Scientist: A tryptophan near the end of the chain marks this site on PqqD, a pyrroloquinoline quinone biosynthesis protein from the Terrabacteria group. The binder is a nanobody, numbered sequentially along its chain rather than by an antibody scheme.

The target sequence is MGWTRSSTPRLARGVRLRWDPGRGRHLLLLPERVVVLNETAGAILELCDGERPVSDVVREMEARYGARGIESDVLEFLERMNEEGWIT

The starting nanobody is QVQLVESGGGLVQAGGSLRLSCAASGFTFSRKNMHWYRQAPGKEREWVAAIGAGDGETHYADSVKGRFTISRDNAKNTVYLQMNSLKPEDTAVYYCNVLLLSPGFDLNQYWGQGTQVTVSS

Backbone model:
């Protein structure tokens, strides 16, 4: 993947993220199916607004865990989402 | 199965040292960042240190910087925490942690059982 900390990820066309209060989970709405996300995956994708760089996504997630050094984990997740065609 | 097994805890006097180990299995250890957290009685679990994949970059919480050193041995699938100049406030259960991407497109935290460190004054 050619993604860097300055990349600005966003959901691909036809892909939407929705909060489902009944499940207490984010749902990733795809053209032909729905994927139920855990809290961490939902939080990362919620930050993917096409304007926020990956470095800021990492910073927000580090604050959630009270930790540092998770950039490569976030990038691996984003690479997987990009491979599926769900973010650009 | 992801497994993380911490060891090396014990009772030590203030100013002393301990070395913790975390043996990992069930994932490609050399490709993952590893973390140590701790939890004192009645407190929230707090992050202590991280080491990146391979011979990667290290990070420390301000409260332990200069006293604790995180390291890894990829041949043994083991991460270590060398704790020097221990203080009573370092008393806690210490946990090893890894974040792994699951087949279900989730980024999951995995924890070991923890090892108790008690620092007497």
């Amino acid at each position: 993947m050619g993604w860097t900390r300055s990349s600005t990820p966003r959901l691909a066309r036809g892909v939407r993220l929705r909060w489902d209060p009944g499940r207490g989970r984010h749902l990733l709405l795809l053209p032909e199916r729905v994927v139920v996300l855990n809290e961490t995956a939902g939080a990362i994708l919620e930050l993917c607004d096409g304007e926020r760089p990956v470095s800021d996504v990492v910073r927000e997630m580090e604050a959630r865990y009270g930790a540092r050094g998770i950039e490569s984990d976030v990038l691996e997740f984003l690479e997987r989402m990009n491979e599926e065609g769900w973010i650009t | 199965q992801v497994q993380l097994v911490e060891s090396g805890g014990g009772l030590v006097q203030a100013g002393g040292s301990l070395r913790l180990s975390c043996a990992a299995s069930g994932f490609t250890f050399s490709r993952k960042n590893m973390h140590w957290y701790r939890q004192a009685p009645g407190k929230e679990r707090e992050w202590v240190a991280a080491i990146g994949a391979g011979d990667g970059e290290t990070h420390y919480a301000d409260s332990v910087k200069g006293r604790f050193t995180i390291s890894r041995d990829n041949a043994k699938n083991t991460v270590y925490l060398q704790m020097n100049s221990l203080k009573p406030e370092d008393t806690a259960v210490y946990y090893c942690n890894v974040l792994l991407l699951s087949p279900g497109f989730d980024l999951n935290q995995y924890w070991g059982q923890g090892t108790q460190v008690t620092v007497s004054s």

How do they meet?

Colleague: The nanobody's CDR3 loop reaches that tryptophan, Trp86, and the target helix running through Asp73, Phe77 and Arg80. CDR1 meets the same helix, while CDR2 and the framework lie against the target loop around Arg68. Every structure here, and every gain, loss or tie, comes from computation rather than measurement.

Scientist: What does L101Y do in CDR3?

Colleague: It makes a poorer predicted binder, so the starting design remains the incumbent, our best so far. Leu101 rests against the target's Glu76, Phe77 and Arg80, whereas the tyrosine mutant cannot be placed reliably. The larger, stiffer side chain may be hard to accommodate in this version of the loop.

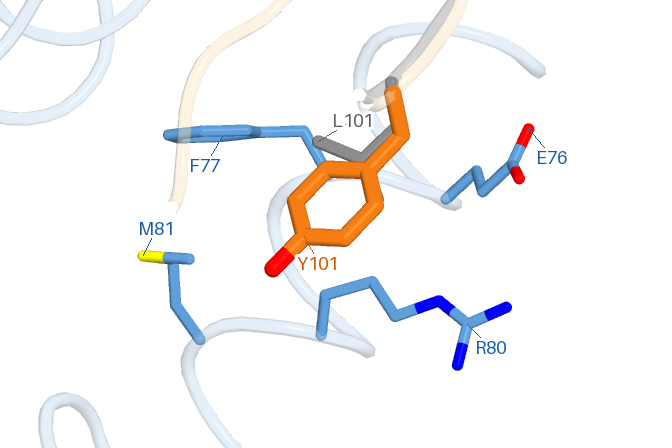
L101Y is shown with the old side chain in gray, the new one in orange, and target residues Glu76, Phe77, Arg80 and Met81 in blue. Here and below, any dashes link polar atoms that lie close in one sampled model; the text goes by what most predictions agree on, which may be fewer bonds.

Scientist: And S102A, next door?

Colleague: Predicted binding is about the same, and the incumbent stays. Ser102 only grazes the target's Arg80, and alanine makes no lasting contact, so the hydroxyl seems to contribute little.

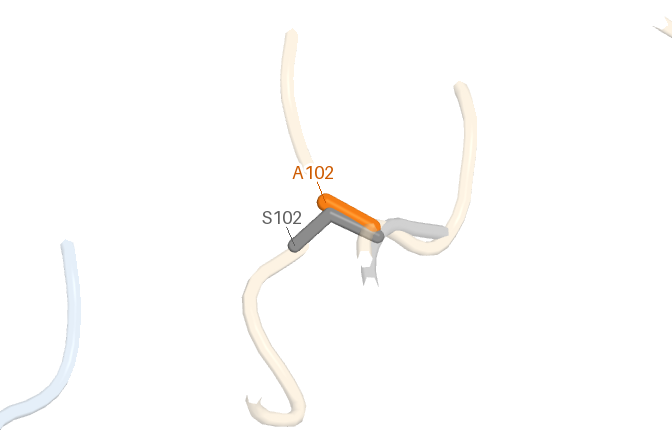
S102A is shown with no target residue near enough to draw.

Scientist: How about N33M/F105V, spanning CDR1 and CDR3?

Colleague: That mutant is a far poorer predicted binder, with no dependable placement. The binder's Asn33 hydrogen-bonds to the target's Ser72, Asp73 and Gly69 backbone, while Phe105 lies against target Arg80, Met81, Glu84 and Trp86. Methionine lacks the amide and valine lacks the ring's reach, so either change could be responsible.

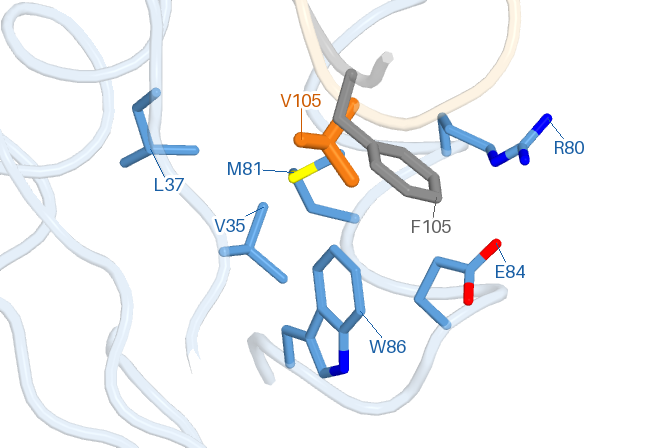
F105V is shown with target Val35, Leu37, Arg80, Met81, Glu84 and Trp86.

Scientist: What if CDR3 takes L107F?

Colleague: It is roughly level with the incumbent as a predicted binder, so leucine stays. Leu107 touches the target's Thr40. Phenylalanine also reaches target Ile44, Asp73 and Phe77, and its backbone hydrogen-bonds to Asn38. There appears to be room for a ring, but the added contacts bring no clear advantage.

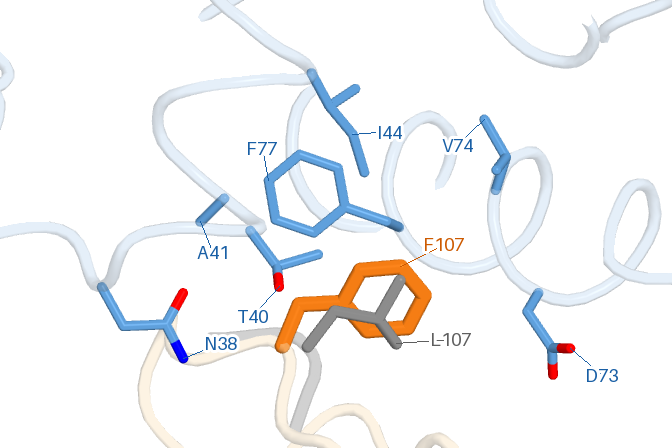
L107F appears among target Asn38, Thr40, Ile44, Asp73 and Phe77.

Scientist: What about L99P, near the start of CDR3?

Colleague: A much poorer predicted binder results. Leu99 nestles against the target's Tyr65, Ile70 and Asp73, and the proline mutant has no reliable pose. Proline shortens the side chain, removes a backbone NH and restricts the chain, so it may disturb both packing and loop shape.

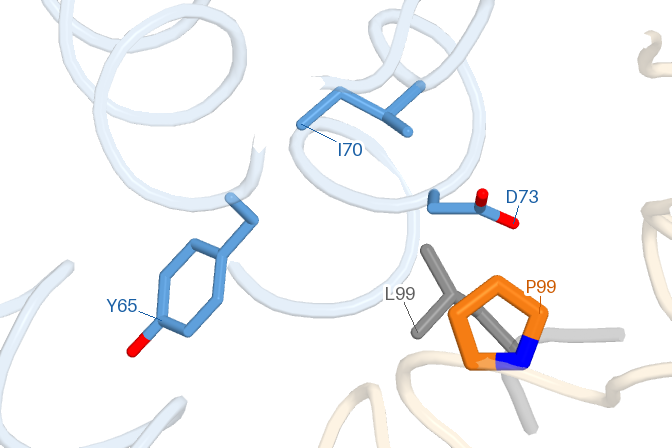
L99P is shown beside target Tyr65, Ile70 and Asp73.

Scientist: How does L107N fare?

Colleague: It is a far poorer predicted binder, and its placement is uncertain. Asparagine is close in size to the leucine beside the target's Thr40, but polar. Since phenylalanine is tolerated, hydrophobic character probably matters more here than exact size.

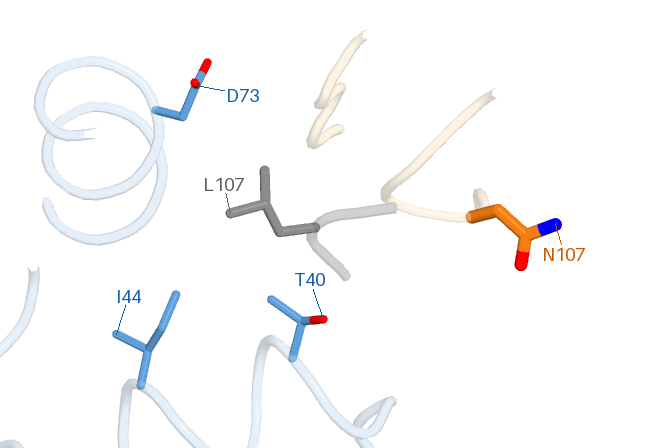
L107N is laid onto the earlier design's pose, near target Thr40, Ile44 and Asp73.

Scientist: And F105Y/D106N in CDR3?

Colleague: This is a better predicted binder and becomes the incumbent. Tyr105 keeps the ring's contacts with target Arg80, Met81, Glu84 and Trp86. Asn106, like the aspartate, touches the target's Asn38 and hydrogen-bonds to its backbone, and it now meets Leu37 too. A neutral amide may be easier to bury than a charge, though this pair cannot tell us which change helps.

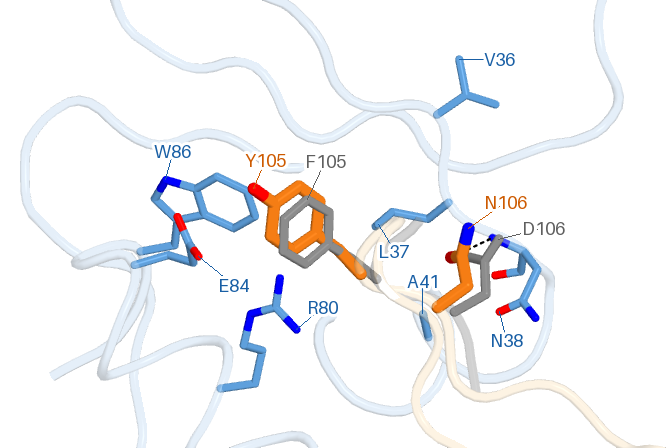
F105Y/D106N is shown with target Val36, Leu37, Asn38, Arg80, Glu84 and Trp86.

Scientist: What does L101Y/Q109H do on that background?

Colleague: It gives a better predicted binder, and both CDR3 changes carry forward. Tyr101 keeps the target's Phe77 and Arg80 and trades Glu76 for Met81. Neither glutamine nor histidine at 109 holds a steady contact. Elsewhere, Tyr105 leaves target Arg80 and hydrogen-bonds to target Arg33, while Asn106 gains a hydrogen bond to the target's Val36 backbone. L101Y alone is unfavorable in the starting design, so its effect seems to depend on the residues at 105, 106 or 109.

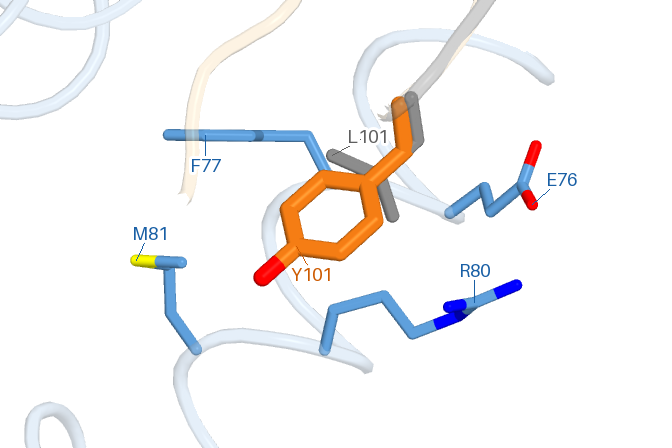
L101Y appears beside target Glu76, Phe77, Arg80 and Met81.

Scientist: What happens with Y101D/L107K?

Colleague: The mutant is a much poorer predicted binder, without a trustworthy pose. In the incumbent, Tyr101 and Leu107 both lean on the target's Phe77. Leu107 also touches target Thr40 and hydrogen-bonds through its own backbone to Asn38. Either new charge would probably be costly to strip of water against this largely nonpolar patch.

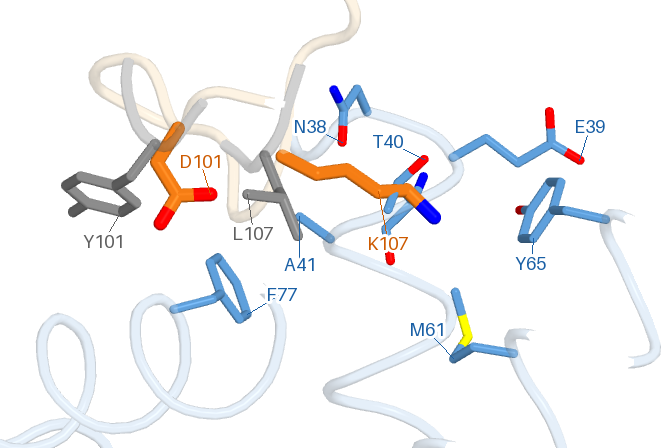
Y101D/L107K is laid onto the earlier design's pose, with target Asn38, Glu39, Thr40, Tyr65 and Phe77.

Scientist: And Y101G by itself?

Colleague: That makes a far poorer predicted binder. Where tyrosine covers the target's Phe77, Arg80 and Met81, glycine merely brushes Arg80. The side chain's packing appears important, and glycine may also loosen the loop.

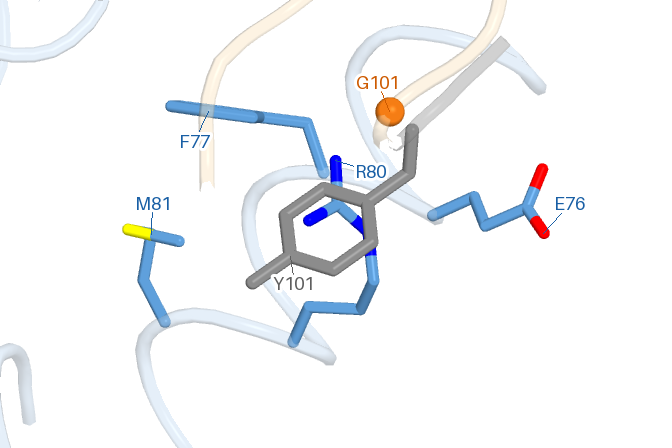
Y101G is shown with target Glu76, Phe77, Arg80 and Met81.

Scientist: Back in CDR1, what does N33D do?

Colleague: It yields a much poorer predicted binder. Aspartate still hydrogen-bonds to the target's Ser72, but loses asparagine's bonds to Asp73 and the Gly69 backbone, and sets a negative charge beside Asp73. Repulsion and the missing amide donor are plausible causes. The binder's Lys32 gains a salt bridge to Asp73, but CDR3 loses its hydrogen bonds to target Arg33 and Val36.

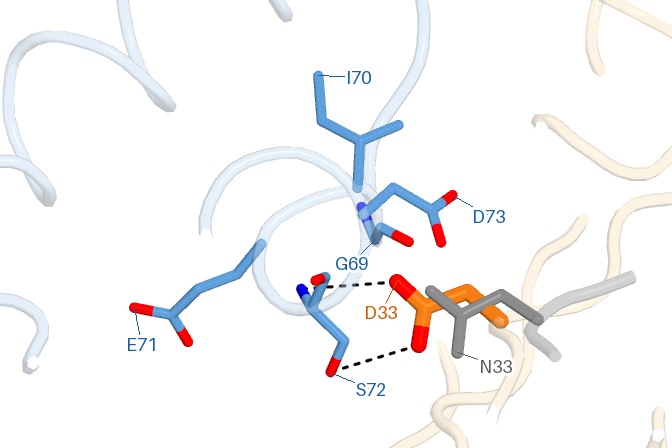
N33D appears with target Gly69, Ile70, Glu71, Ser72 and Asp73.

Scientist: How about Y101D/G104V in CDR3?

Colleague: It is a far poorer predicted binder and cannot be placed with confidence. Aspartate removes the ring that lies on the target's Phe77, Arg80 and Met81. Gly104 only skims target Val35 and Val36, and valine might crowd or stiffen the loop there, but its effect cannot be separated from its partner's.

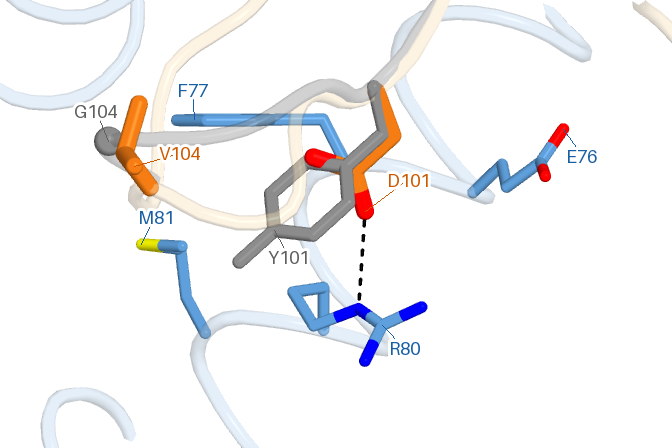
Y101D/G104V is shown with target Glu76, Phe77, Arg80 and Met81.

Scientist: What about G52L in CDR2?

Colleague: A better predicted binder emerges and takes over as incumbent. Gly52 has no steady contact, whereas leucine reaches the target's Gly69. A glycine leaves the target's backbone exposed, and the leucine plausibly fills the space above it.

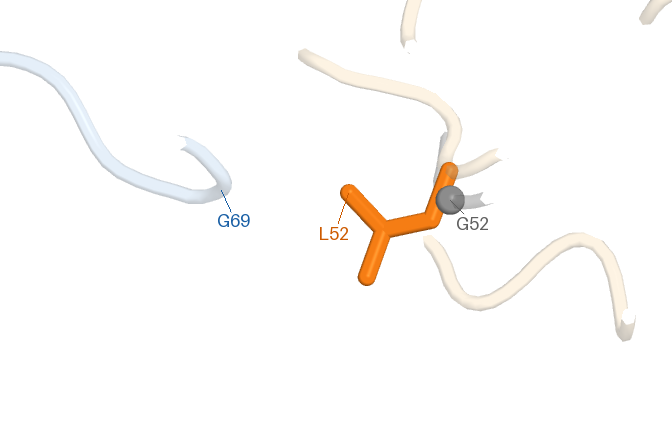
G52L is shown beside target Gly69.

Scientist: And L52A/N106P?

Colleague: That pair is a much poorer predicted binder, with no settled pose. Alanine may be too short to reach the target's Gly69. Proline cannot donate the hydrogen bonds that Asn106 offers to the target backbone at Val36 and Asn38, and it could bend CDR3. Either or both may matter.

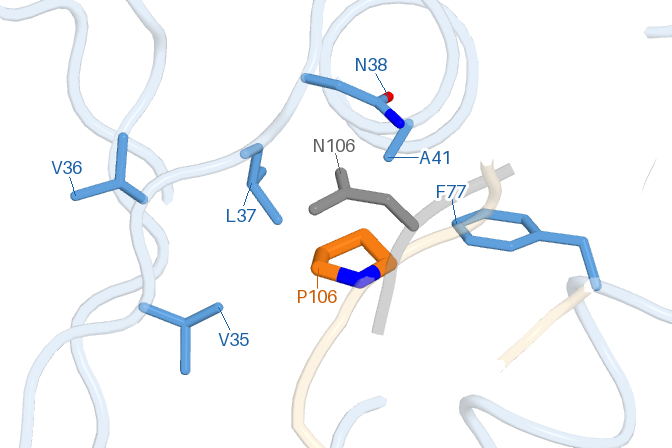
N106P appears with target Val35, Val36, Leu37, Asn38, Ala41 and Phe77.

Scientist: What comes of L52M/Y105D?

Colleague: The result is a far poorer predicted binder whose placement is unresolved. In the incumbent, Tyr105 hydrogen-bonds to the target's Arg33 and lies against it, Val35, Glu84 and Trp86. Aspartate gives up the ring and could be repelled by Glu84. Methionine seems a milder replacement for the leucine at target Gly69, but the pair does not isolate either change.

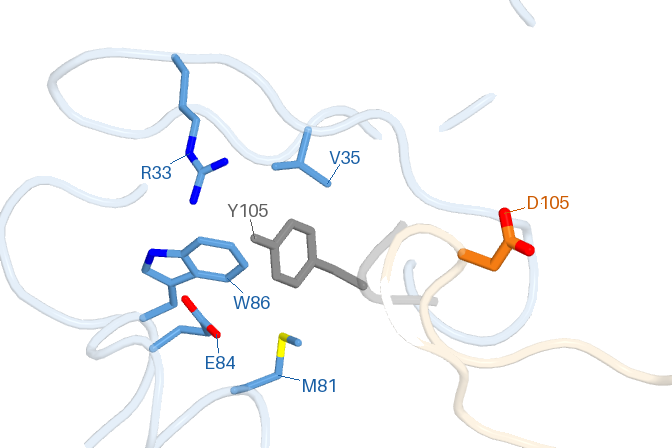
Y105D is laid onto the earlier design's pose, among target Arg33, Val35, Met81, Glu84 and Trp86.

Scientist: How does G104D fare?

Colleague: It is a better predicted binder and the new incumbent. Glycine lightly brushes the target's Val35 and Val36, and aspartate only grazes Val35. These contacts do not explain the gain.

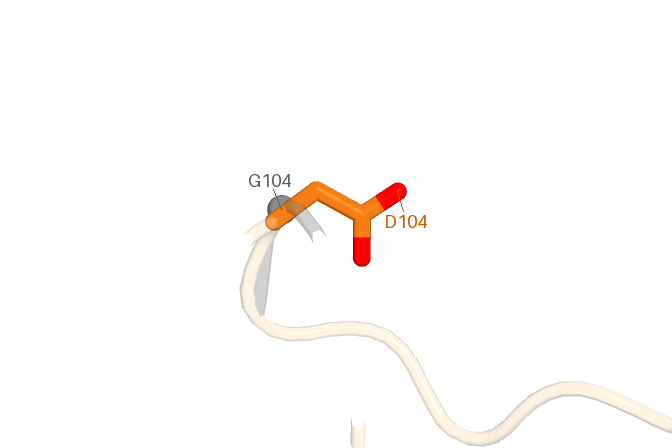
G104D is shown with no target residue close enough to include.

Scientist: What about N106D, restoring the starting residue?

Colleague: The reversal makes a much poorer predicted binder. Aspartate still touches the target's Leu37 and Asn38 and bonds to the Asn38 backbone, but the hydrogen bond to the Val36 backbone disappears. Asparagine's side chain can both donate and accept, while charged aspartate only accepts. This single change suggests that the amide itself matters in the current design.

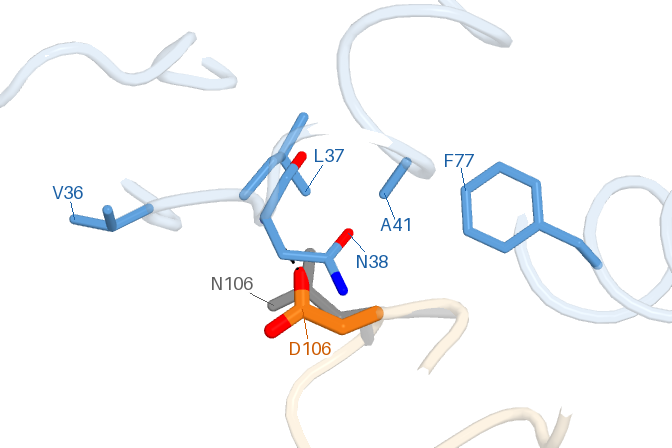
N106D appears beside target Val36, Leu37, Asn38, Ala41 and Phe77.

Scientist: And N33L in CDR1?

Colleague: It is a far poorer predicted binder. Leucine touches the target's Gly69 and Asp73 but makes none of asparagine's hydrogen bonds, so similar bulk is apparently not enough. Elsewhere, the binder's His59 gains contact with Gly69, its Lys65 no longer sits close to target Arg68, and its Tyr105 loses contact with target Met81.

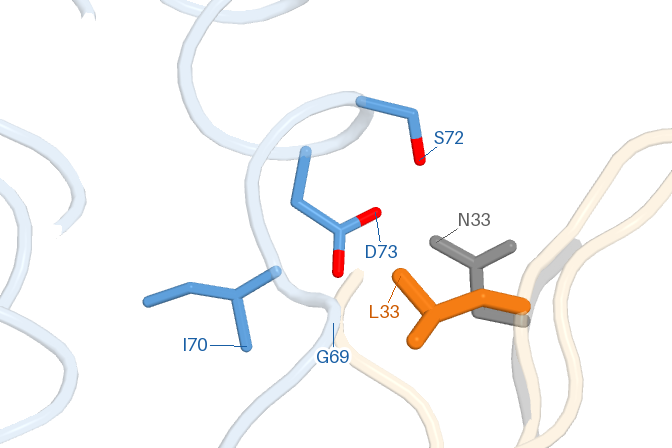
N33L is shown with target Gly69, Ile70, Ser72 and Asp73.

Scientist: What does H59Q/L107T do across CDR2 and CDR3?

Colleague: It produces a much poorer predicted binder, lacking a reliable pose. His59 lies against the target's Arg68 and hydrogen-bonds to it, an arrangement glutamine may not reproduce. Threonine is shorter and more polar than the leucine beside target Thr40 and Phe77. That fits the L107N result, although H59Q may share the responsibility.

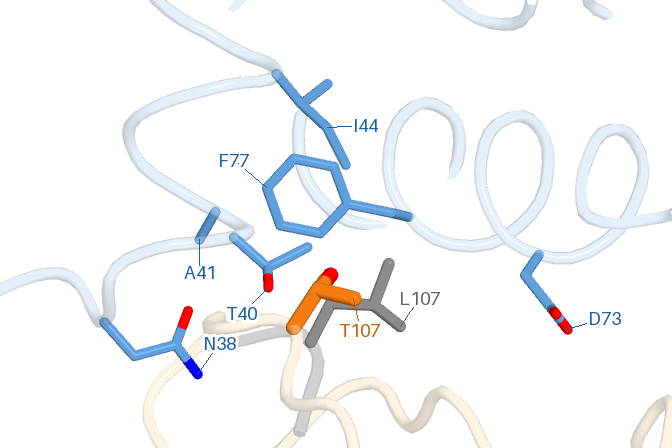
L107T appears among target Asn38, Thr40, Ala41, Ile44, Asp73 and Phe77.

Scientist: Which design comes out best overall?

Colleague: The incumbent carrying G52L/L101Y/G104D/F105Y/D106N/Q109H. It is a far better predicted binder than the start, and its interface is modelled with confidence.

Its sequence is QVQLVESGGGLVQAGGSLRLSCAASGFTFSRKNMHWYRQAPGKEREWVAAILAGDGETHYADSVKGRFTISRDNAKNTVYLQMNSLKPEDTAVYYCNVLLYSPDYNLNHYWGQGTQVTVSS

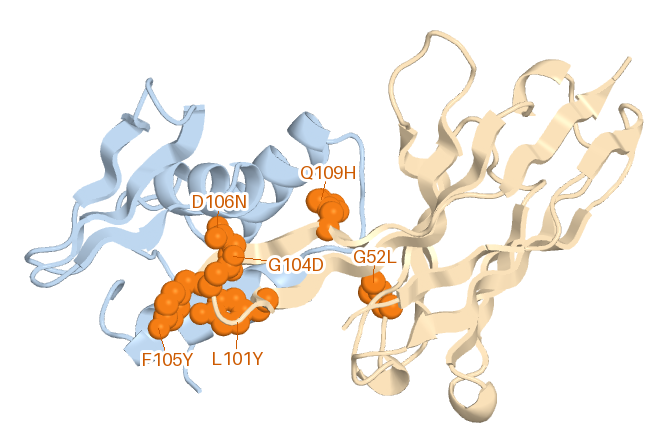
The final complex shows the target in pale blue and the binder in pale orange, with side chains that differ from the start as orange spheres.

Scientist: So what does this target want from a binder?

Colleague: The predictions favor substantial, uncharged CDR3 side chains over the target's Phe77, Met81 and Trp86. That means an aromatic ring at binder position 105, a hydrophobic residue such as leucine or phenylalanine at 107, and leucine or tyrosine at 101, depending on the rest of the loop. They also favor asparagine at 33 and 106, where amides can hydrogen-bond to exposed target backbone, and leucines at 52 and 99, against target Gly69 and Asp73 respectively. Asp104 is favored for reasons the contacts leave open.

Around these, the binder's Lys32 pairs with target Glu76, its Trp47 and His59 meet target Arg68, and its Asn108 bonds to target Asn38, though no mutant isolates their value.

The predictions disfavor aspartate or leucine at binder position 33, aspartate at 106, proline at 99, glycine at 101 and a polar residue such as asparagine at 107. Charges at 101, 105 and 107 also look worth avoiding, although that evidence comes only from paired changes.